# Nanobody mutations against a DUF6968 protein

The target is a DUF6968 domain-containing protein from Hyphomicrobiales.

Target sequence: MLIAHRDLTFVTASKDTLKVPVCLFAPEGSDKHWWCRYTIGWPDGTYASKGYGVDQFQAIWHTMQKIGSDIYFSDYHKAGRLYFENSGSGYGFPVPKSARNLLVGDDKRFDG

Starting nanobody, numbered sequentially: DVQLVESGGGLVQAGGSLRLSCAASGFTFSDYNTYWGRQAPGKGREWVSGILRFDGDGYYADSVKGRFTISRDNAKNTLYLQMNNLKPEDTALYYCARRDRDDLNQDYWGQGTQVTVSS

Co-folded model of the target and the binder:
Amino acid sequence: MLIAHRDLTFVTASKDTLKVPVCLFAPEGSDKHWWCRYTIGWPDGTYASKGYGVDQFQAIWHTMQKIGSDIYFSDYHKAGRLYFENSGSGYGFPVPKSARNLLVGDDKRFDG
Amino acid sequence: DVQLVESGGGLVQAGGSLRLSCAASGFTFSDYNTYWGRQAPGKGREWVSGILRFDGDGYYADSVKGRFTISRDNAKNTLYLQMNNLKPEDTALYYCARRDRDDLNQDYWGQGTQVTVSS
């Protein structure tokens, strides 16, 4: 079940724009083994993965951090052609502490 | 088998130019995000320049912007790195690499070609 969705924007070399949908799915699991699936609809193919936690909250939190990390380490971010709302304003996802030095724009205002 | 074979390295004076080539077998360059990296003696690997599969546009680390140009020849299945205005700090083993589309932690890379820039 989809629980959250956000469109990022990718700017092509010809200056057209494409949507990059980021989808987060409801936690699955039981006891102390929970996970959330997510997808990132990159321009050349959808990436799918999941984050894990001991309960539903931790699974969601870790998965959001994984999404943030995947975006900042992506070739699309490195190419300077990916944004959310405004170029350079960040993407609005948390990142692990080890990745905080990569943040741009409004993302720098979050502790992680 | 996926293979990446770099060539075109050598010794060059500061201010000079060099063109690296990377021939691929076992896959088609235009199907993947690909890049050049380098490793100077005693240092970690540094990402230098990449090319997006989607539209073939090149992008660059700040340290090489304006001096290096990445390109791809789809007919020859070859990736290039044109290096101009070379500096001694560009001295490194240069390698080309391919991202995996299914596992973002799996890159394939070649053995590299040595570039040495004398002062």
């Amino acid at each position: 079940m989809l629980i959250a969705h956000r469109d990022l924007t990718f700017v092509t070399a010809s200056k057209d724009t494409l949507k990059v949908p980021v989808c987060l799915f409801a936690p699955e699991g039981s006891d102390k083994h929970w996970w959330c699936r997510y997808t990132i609809g990159w321009p050349d193919g959808t990436y799918a993965s999941k984050g894990y936690g001991v309960d539903q909250f931790q699974a969601i939190w870790h998965t959001m951090q994984k999404i943030g990390s995947d975006i900042y380490f992506s070739d699309y971010h490195k190419a300077g052609r990916l944004y959310f709302e405004n170029s350079g304003s960040g993407y609005g996802f948390p990142v692990p502490k080890s990745a905080r030095n990569l943040l741009v724009g409004d993302d720098k205002r979050f502790d992680g | 088998d996926v293979q990446l074979v770099e060539s075109g390295g050598g010794l060059v004076q500061a201010g000079g130019s060099l063109r690296l080539s990377c021939a691929a077998s076992g896959f088609t360059f235009s199907d993947y995000n690909t890049y050049w990296g380098r490793q100077a003696p005693g240092k970690g690997r540094e990402w230098v320049s990449g090319i997006l599969r989607f539209d073939g546009d090149g992008y660059y680390a700040d340290s090489v912007k304006g001096r290096f140009t990445i390109s791809r020849d789809n007919a020859k299945n070859t990736l290039y790195l044109q290096m101009n205005n070379l500096k001694p700090e560009d001295t490194a083993l240069y390698y080309c690499a391919r991202r995996d589309r299914d596992d973002l932690n799996q890159d394939y890379w070649g053995q590299g070609t040595q570039v040495t820039v004398s002062s």

Every structure and outcome here is a computed prediction, with no experimental confirmation.

## N33S + D55Q

Binder N33, in CDR1, hydrogen-bonds to target D75 and Y76. Binder D55, in CDR2, bonds to the backbone of target A13 and forms a salt bridge with target R81. Is N33S + D55Q likely to gain or lose affinity?

Prediction: Likely to lose affinity. The mutant has no reliable pose. Shortening one polar side chain or removing the other's charge could be responsible.

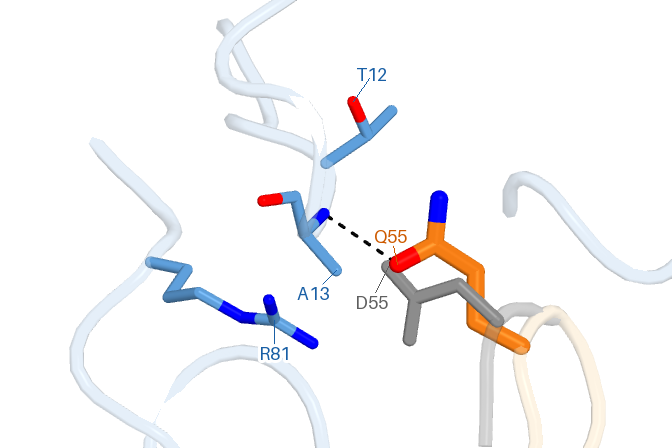
D55Q, with the old side chain gray, the new one orange, and target T12, A13 and R81 blue. Dashes in these pictures mark polar contacts in a single prediction; the text counts only contacts that most of the models share.

## D55T + R99Y

Binder D55 pairs with target R81, while R99, in CDR3, forms a salt bridge with target D75 near target K78. Is D55T + R99Y neutral for predicted binding?

Prediction: No, it is highly detrimental. No dependable pose emerges, plausibly because neither new side chain can form a salt bridge.

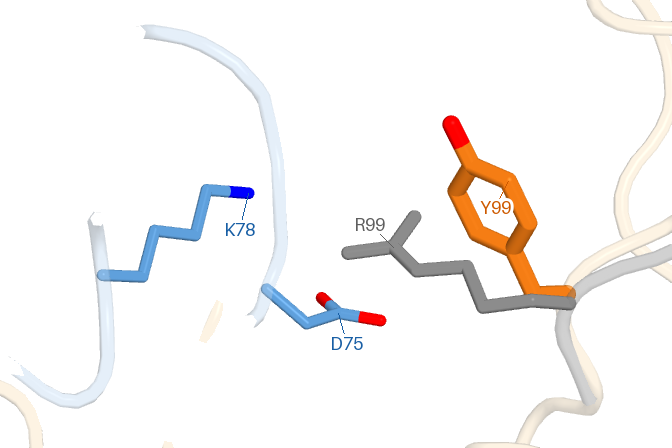
R99Y laid onto the earlier pose, with target D75 and K78.

## R99K

Binder R99 both lies against target D75 and complements its charge. Could you tell me whether R99K gains or loses predicted affinity?

Prediction: It loses affinity, and its placement is uncertain. Lysine keeps the charge, so arginine's reach and flat guanidinium group probably matter. The starting design remains the running best.

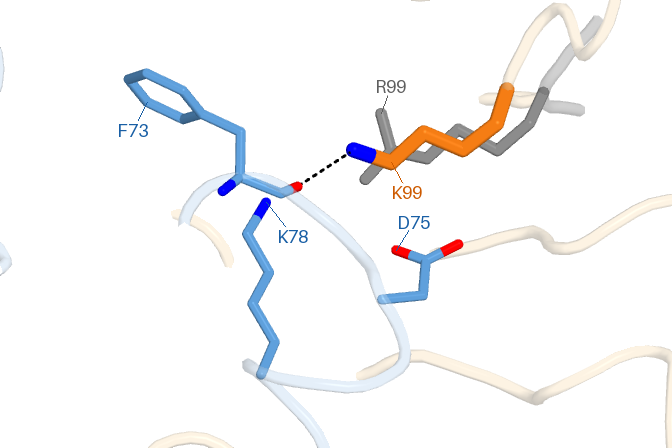
R99K with target F73, D75 and K78.

## D57S

Binder D57, in CDR2, only grazes target A13 and R81. Is D57S likely to raise or lower affinity?

Prediction: Likely to raise it, and D57S is carried forward. S57 hydrogen-bonds to target R81, and binder F54 gains contact with target D44. Binder L52 and D55 lose packing against target A79 and A13, respectively. A small neutral side chain may engage R81 without crowding more negative charge beside binder D55.

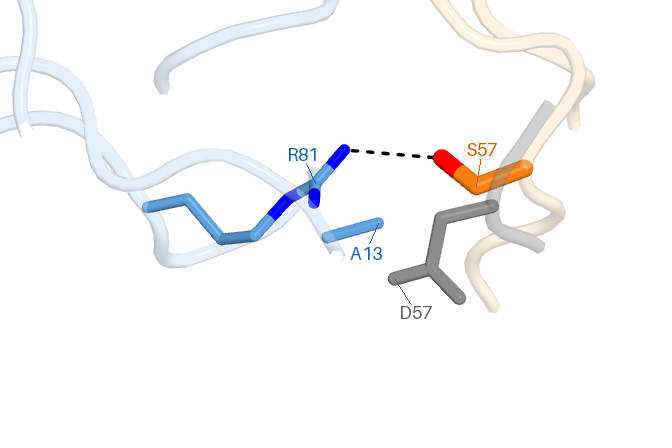
D57S with target A13 and R81.

## D102W

Binder D102, in CDR3, brushes target Y47. Does D102W leave modelled binding unchanged?

Prediction: No, it is much worse, with no trustworthy pose. Tryptophan's large double ring may disturb the loop, though so faint an original contact does not explain the loss.

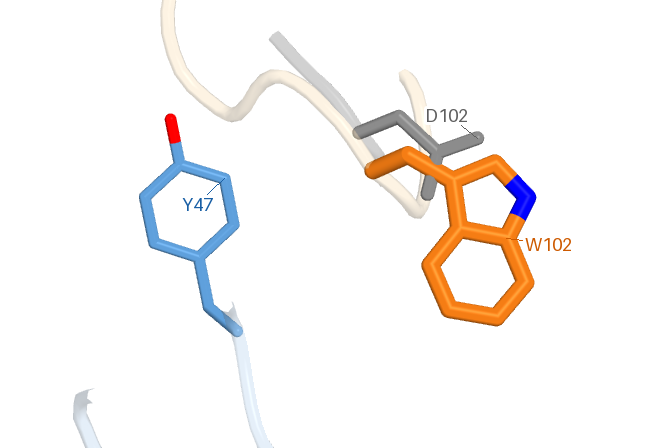
D102W with target Y47.

## D102T

Binder D102 again starts in light contact with target Y47. Does D102T gain or lose predicted affinity against the running best?

Prediction: Neither, and it is not kept. T102 makes the same glancing contact, suggesting that the negative charge is dispensable.

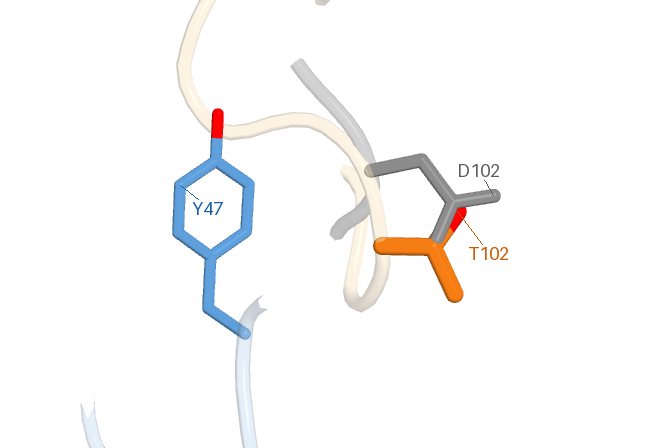
D102T with target Y47.

## F54I + G58P

In CDR2, binder F54 rests against target F10, T12, L18, P43 and D44, while binder G58 has no consistent partner. Is F54I + G58P likely to gain or lose affinity?

Prediction: Likely to gain, and both mutations join the running best. I54 touches just target F10 and P43, and P58 makes no lasting contact. Isoleucine may fit this hydrophobic patch better, or proline may stiffen the loop, but their effects cannot be separated.

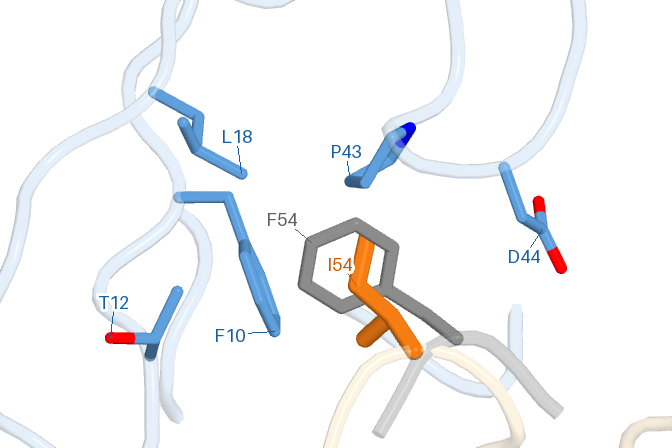
F54I with target F10, T12, L18, P43 and D44.

## L104P + N105L

In CDR3, binder L104 leans on target Y47, and binder N105 has no regular contact. Is L104P + N105L neutral as far as predicted binding goes?

Prediction: Yes, about neutral, and neither is kept. P104 still meets target Y47 and L105 finds no partner, which may be why little changes.

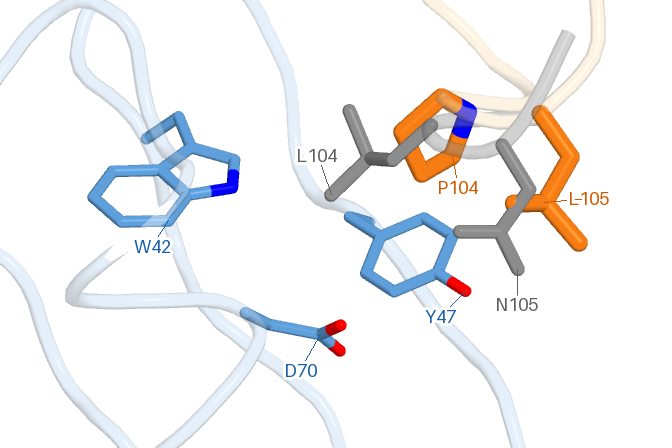
L104P + N105L with target W42, Y47 and D70.

## Y59F + D102S

Binder Y59, in CDR2, lies against target D75, K78 and A79 and hydrogen-bonds to D75. Binder D102 skims target Y47. Could you say whether Y59F + D102S gains or loses predicted affinity?

Prediction: Neither, so the running best stands. F59 keeps the packing without the hydrogen bond. S102 still skims target Y47, though binder L104 loses its contact there. At position 59, the ring seems to matter more than the hydroxyl.

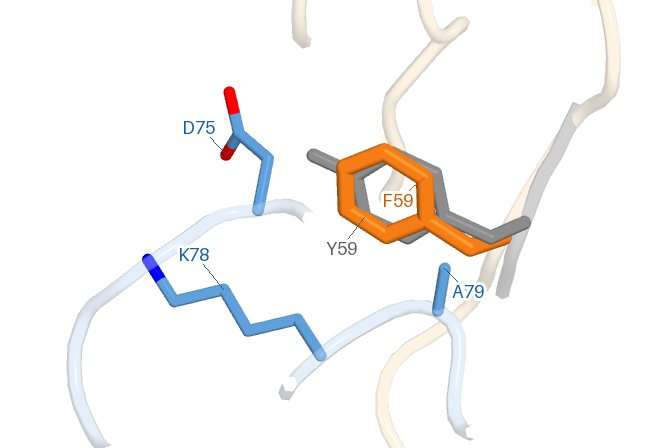
Y59F with target D75, K78 and A79.

## N105L

Binder N105 does not consistently reach the target. Is N105L alone likely to raise or lower affinity?

Prediction: Likely neither; affinity probably holds, and the mutant is set aside. L105 settles against target Y47, apparently to little benefit.

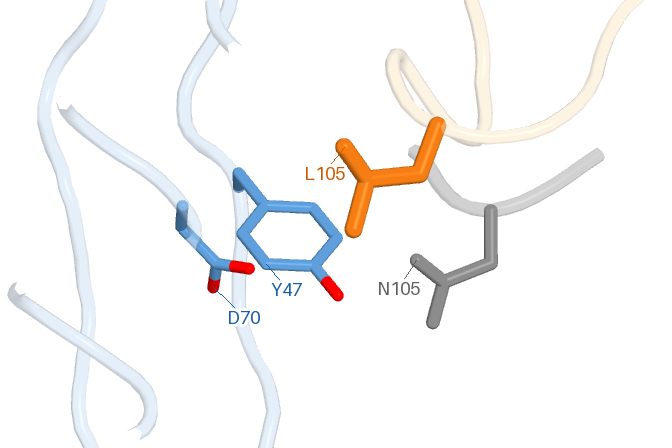
N105L with target Y47 and D70.

## Q106K

Binder Q106, in CDR3, has no stable target contact. Is Q106K neutral for modelled binding?

Prediction: Yes, and it is not carried forward. K106 also lacks a partner, so its charge is probably too distant to matter.

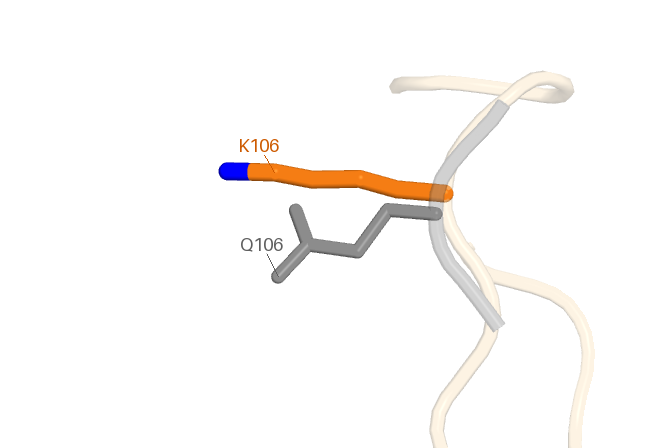
Q106K, with no target residue close enough to draw.

## L52F + S57W

In CDR2, binder L52 nestles against target F10, D75 and Y76, and binder S57 hydrogen-bonds to target R81. Does L52F + S57W gain or lose predicted affinity against the running best?

Prediction: It loses affinity. F52 trades target F10 for A79 and R81, while W57 lies on target A13 and R81 without the hydrogen bond. Binder N33 leaves target D75 and bonds to target D44, and binder R99 loses packing on D75. The added bulk appears to disrupt the network around that aspartate.

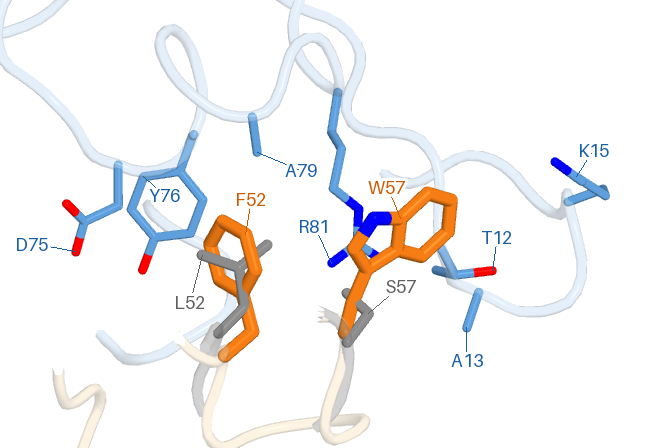
L52F + S57W with target T12, A13, K15, D75, Y76, A79 and R81.

## S57D + R101E

Binder S57 hydrogen-bonds to target R81, while binder R101, in CDR3, has no regular partner. Is S57D + R101E likely to gain or lose affinity?

Prediction: Likely to lose. D57 forms a salt bridge with target R81 and E101 stays unengaged, so the contacts alone do not explain it. The result fits the earlier preference for serine at 57, though the charge reversal at 101 may contribute.

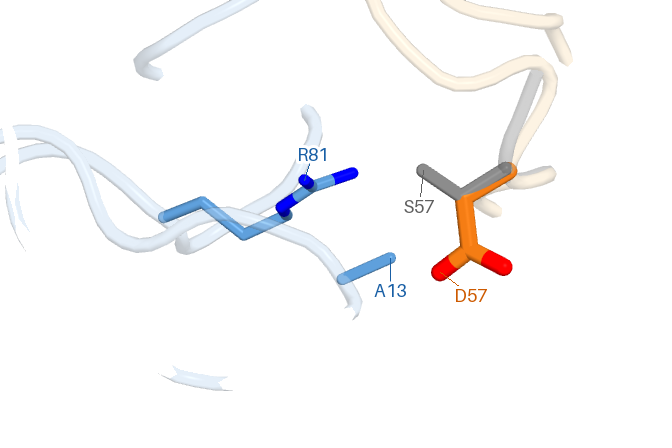
S57D with target A13 and R81.

## R99M

Binder R99 pairs with target D75 but sits near the like charge of target K78. Is R99M neutral for predicted binding?

Prediction: No, it is strongly detrimental, and no reliable pose remains. Losing the salt bridge probably outweighs any relief from repulsion.

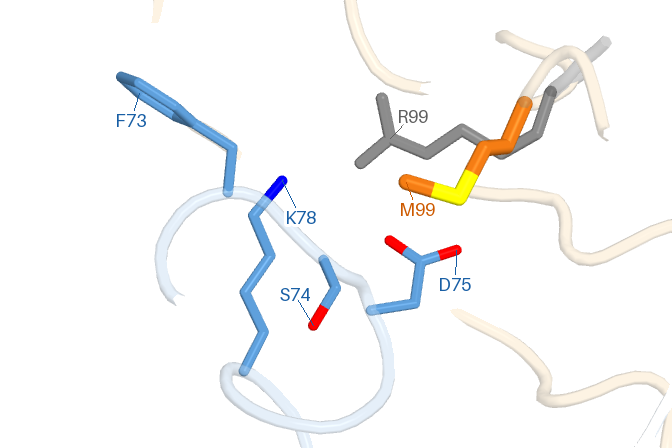
R99M with target F73, S74, D75 and K78.

## I54R + L104P

Binder I54 sits on target F10 and P43, and binder L104 on target Y47. Could you tell me whether I54R + L104P gains or loses predicted affinity?

Prediction: It loses a great deal and cannot be placed with confidence. L104P is tolerated alongside N105L, so the likelier cause is a charged arginine on the hydrophobic patch.

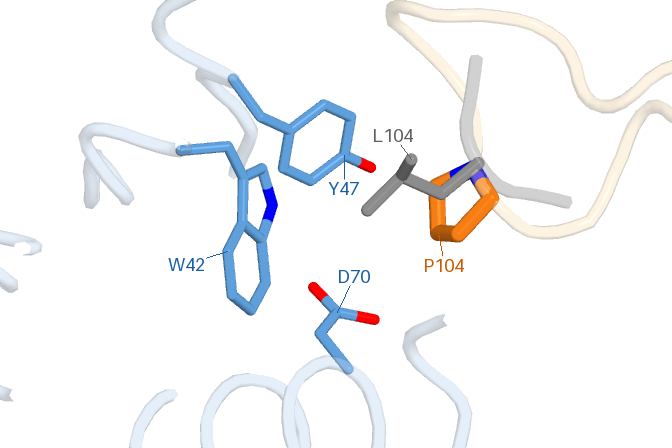
L104P laid onto the earlier pose, with target W42, Y47 and D70.

## N105L + D107S

Neither N105 nor D107, both in the binder's CDR3, keeps contact with the target. Is N105L + D107S likely to raise or lower affinity?

Prediction: Likely to raise it, and both are carried forward. L105 now rests on target D70 and F73, while S107 has no partner. Binder L104 moves from target Y47 to Y76, binder D103 takes up Y47, and binder N33 loses packing on target D75. Since N105L alone is neutral, D107S may let the loop rearrange so that the leucine becomes useful, although D107S is not tested alone.

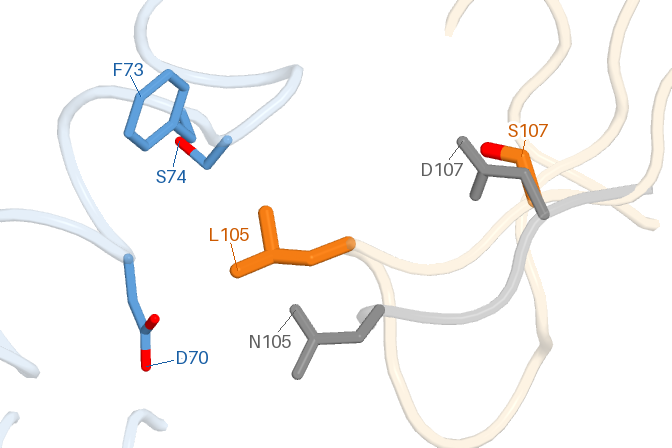
N105L + D107S, with the old binder laid onto the new pose beside target D70, F73 and S74.

## T34V + D102Y

Binder T34, in CDR1, has no consistent target contact, and binder D102 grazes target Y47. Does T34V + D102Y leave predicted binding unchanged?

Prediction: No, it is detrimental. V34 remains unengaged and Y102 still grazes target Y47, so the contacts offer no explanation.

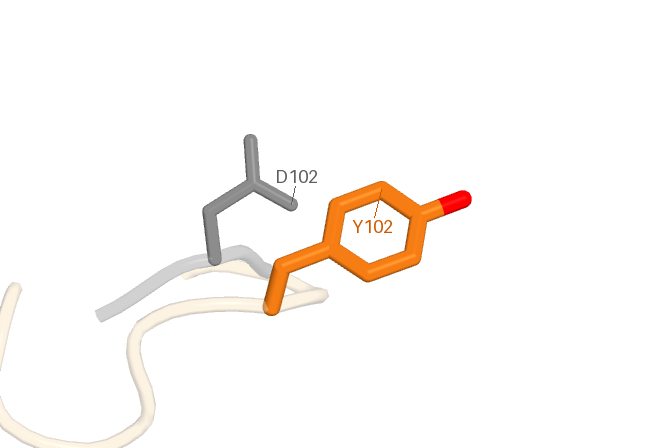
D102Y, with no target residue close enough to draw.

## D102Y + L104P

Binder D102 lightly touches target Y47, and binder L104 lies against target W42 and Y76. Does D102Y + L104P gain or lose predicted affinity against the running best?

Prediction: Neither, and it is not kept. Y102 stays marginal, while P104 keeps target W42 and swaps Y76 for Y47. Tolerance of tyrosine here hints that T34V contributes to the previous loss.

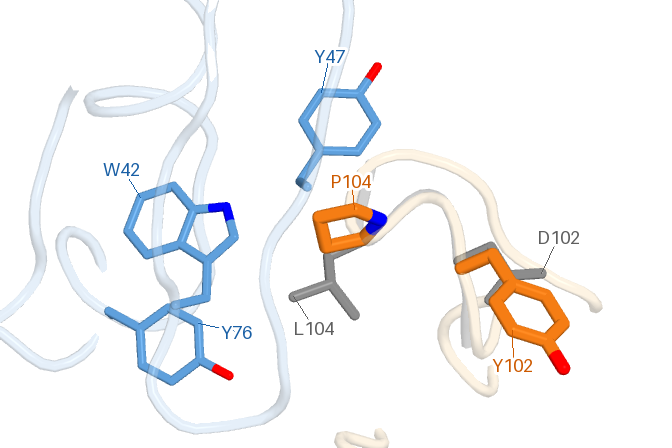
D102Y + L104P with target W42, Y47 and Y76.

## F54I + D57S + G58P + N105L + D107S

The overall best design carries these mutations. It is predicted to be far better than the start, with moderate confidence in its modelled interface.

Final sequence: DVQLVESGGGLVQAGGSLRLSCAASGFTFSDYNTYWGRQAPGKGREWVSGILRIDGSPYYADSVKGRFTISRDNAKNTLYLQMNNLKPEDTALYYCARRDRDDLLQSYWGQGTQVTVSS

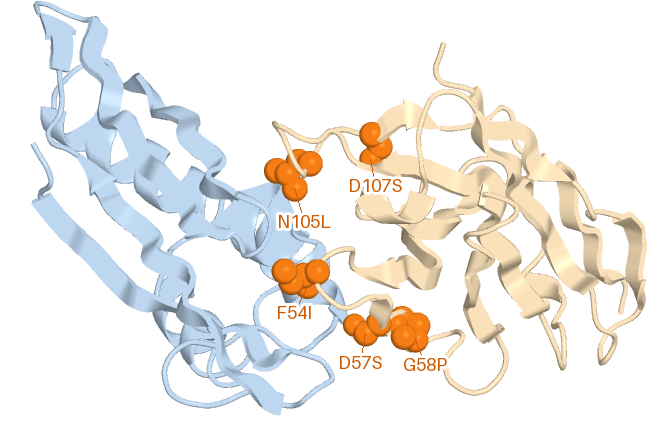
The final complex, with the target pale blue, the binder pale orange and the side chains that differ from the start as orange spheres.

## What does this target want from a binder?

The predictions favor a polar network around target D75, supplied by binder N33, Y59 and especially R99, where neither lysine nor methionine is an adequate substitute. An aromatic ring appears sufficient at 59. Binder R53 pairs with target D44, while binder D55 and a small neutral S57 engage target R81.

They also favor aliphatic side chains on the target's hydrophobic patches. Binder L52 and I54 meet target F10, with P58 in the same binder loop. Binder L104 covers target W42 and Y76, though proline is tolerated, and binder L105, accompanied by S107, reaches target D70 and F73.

The predictions argue against replacing binder R99 or placing tryptophan at 102. Less certainly, because these mutations come in pairs, they disfavor arginine at 54, extra bulk at 52 and 57, and giving up N33 or D55.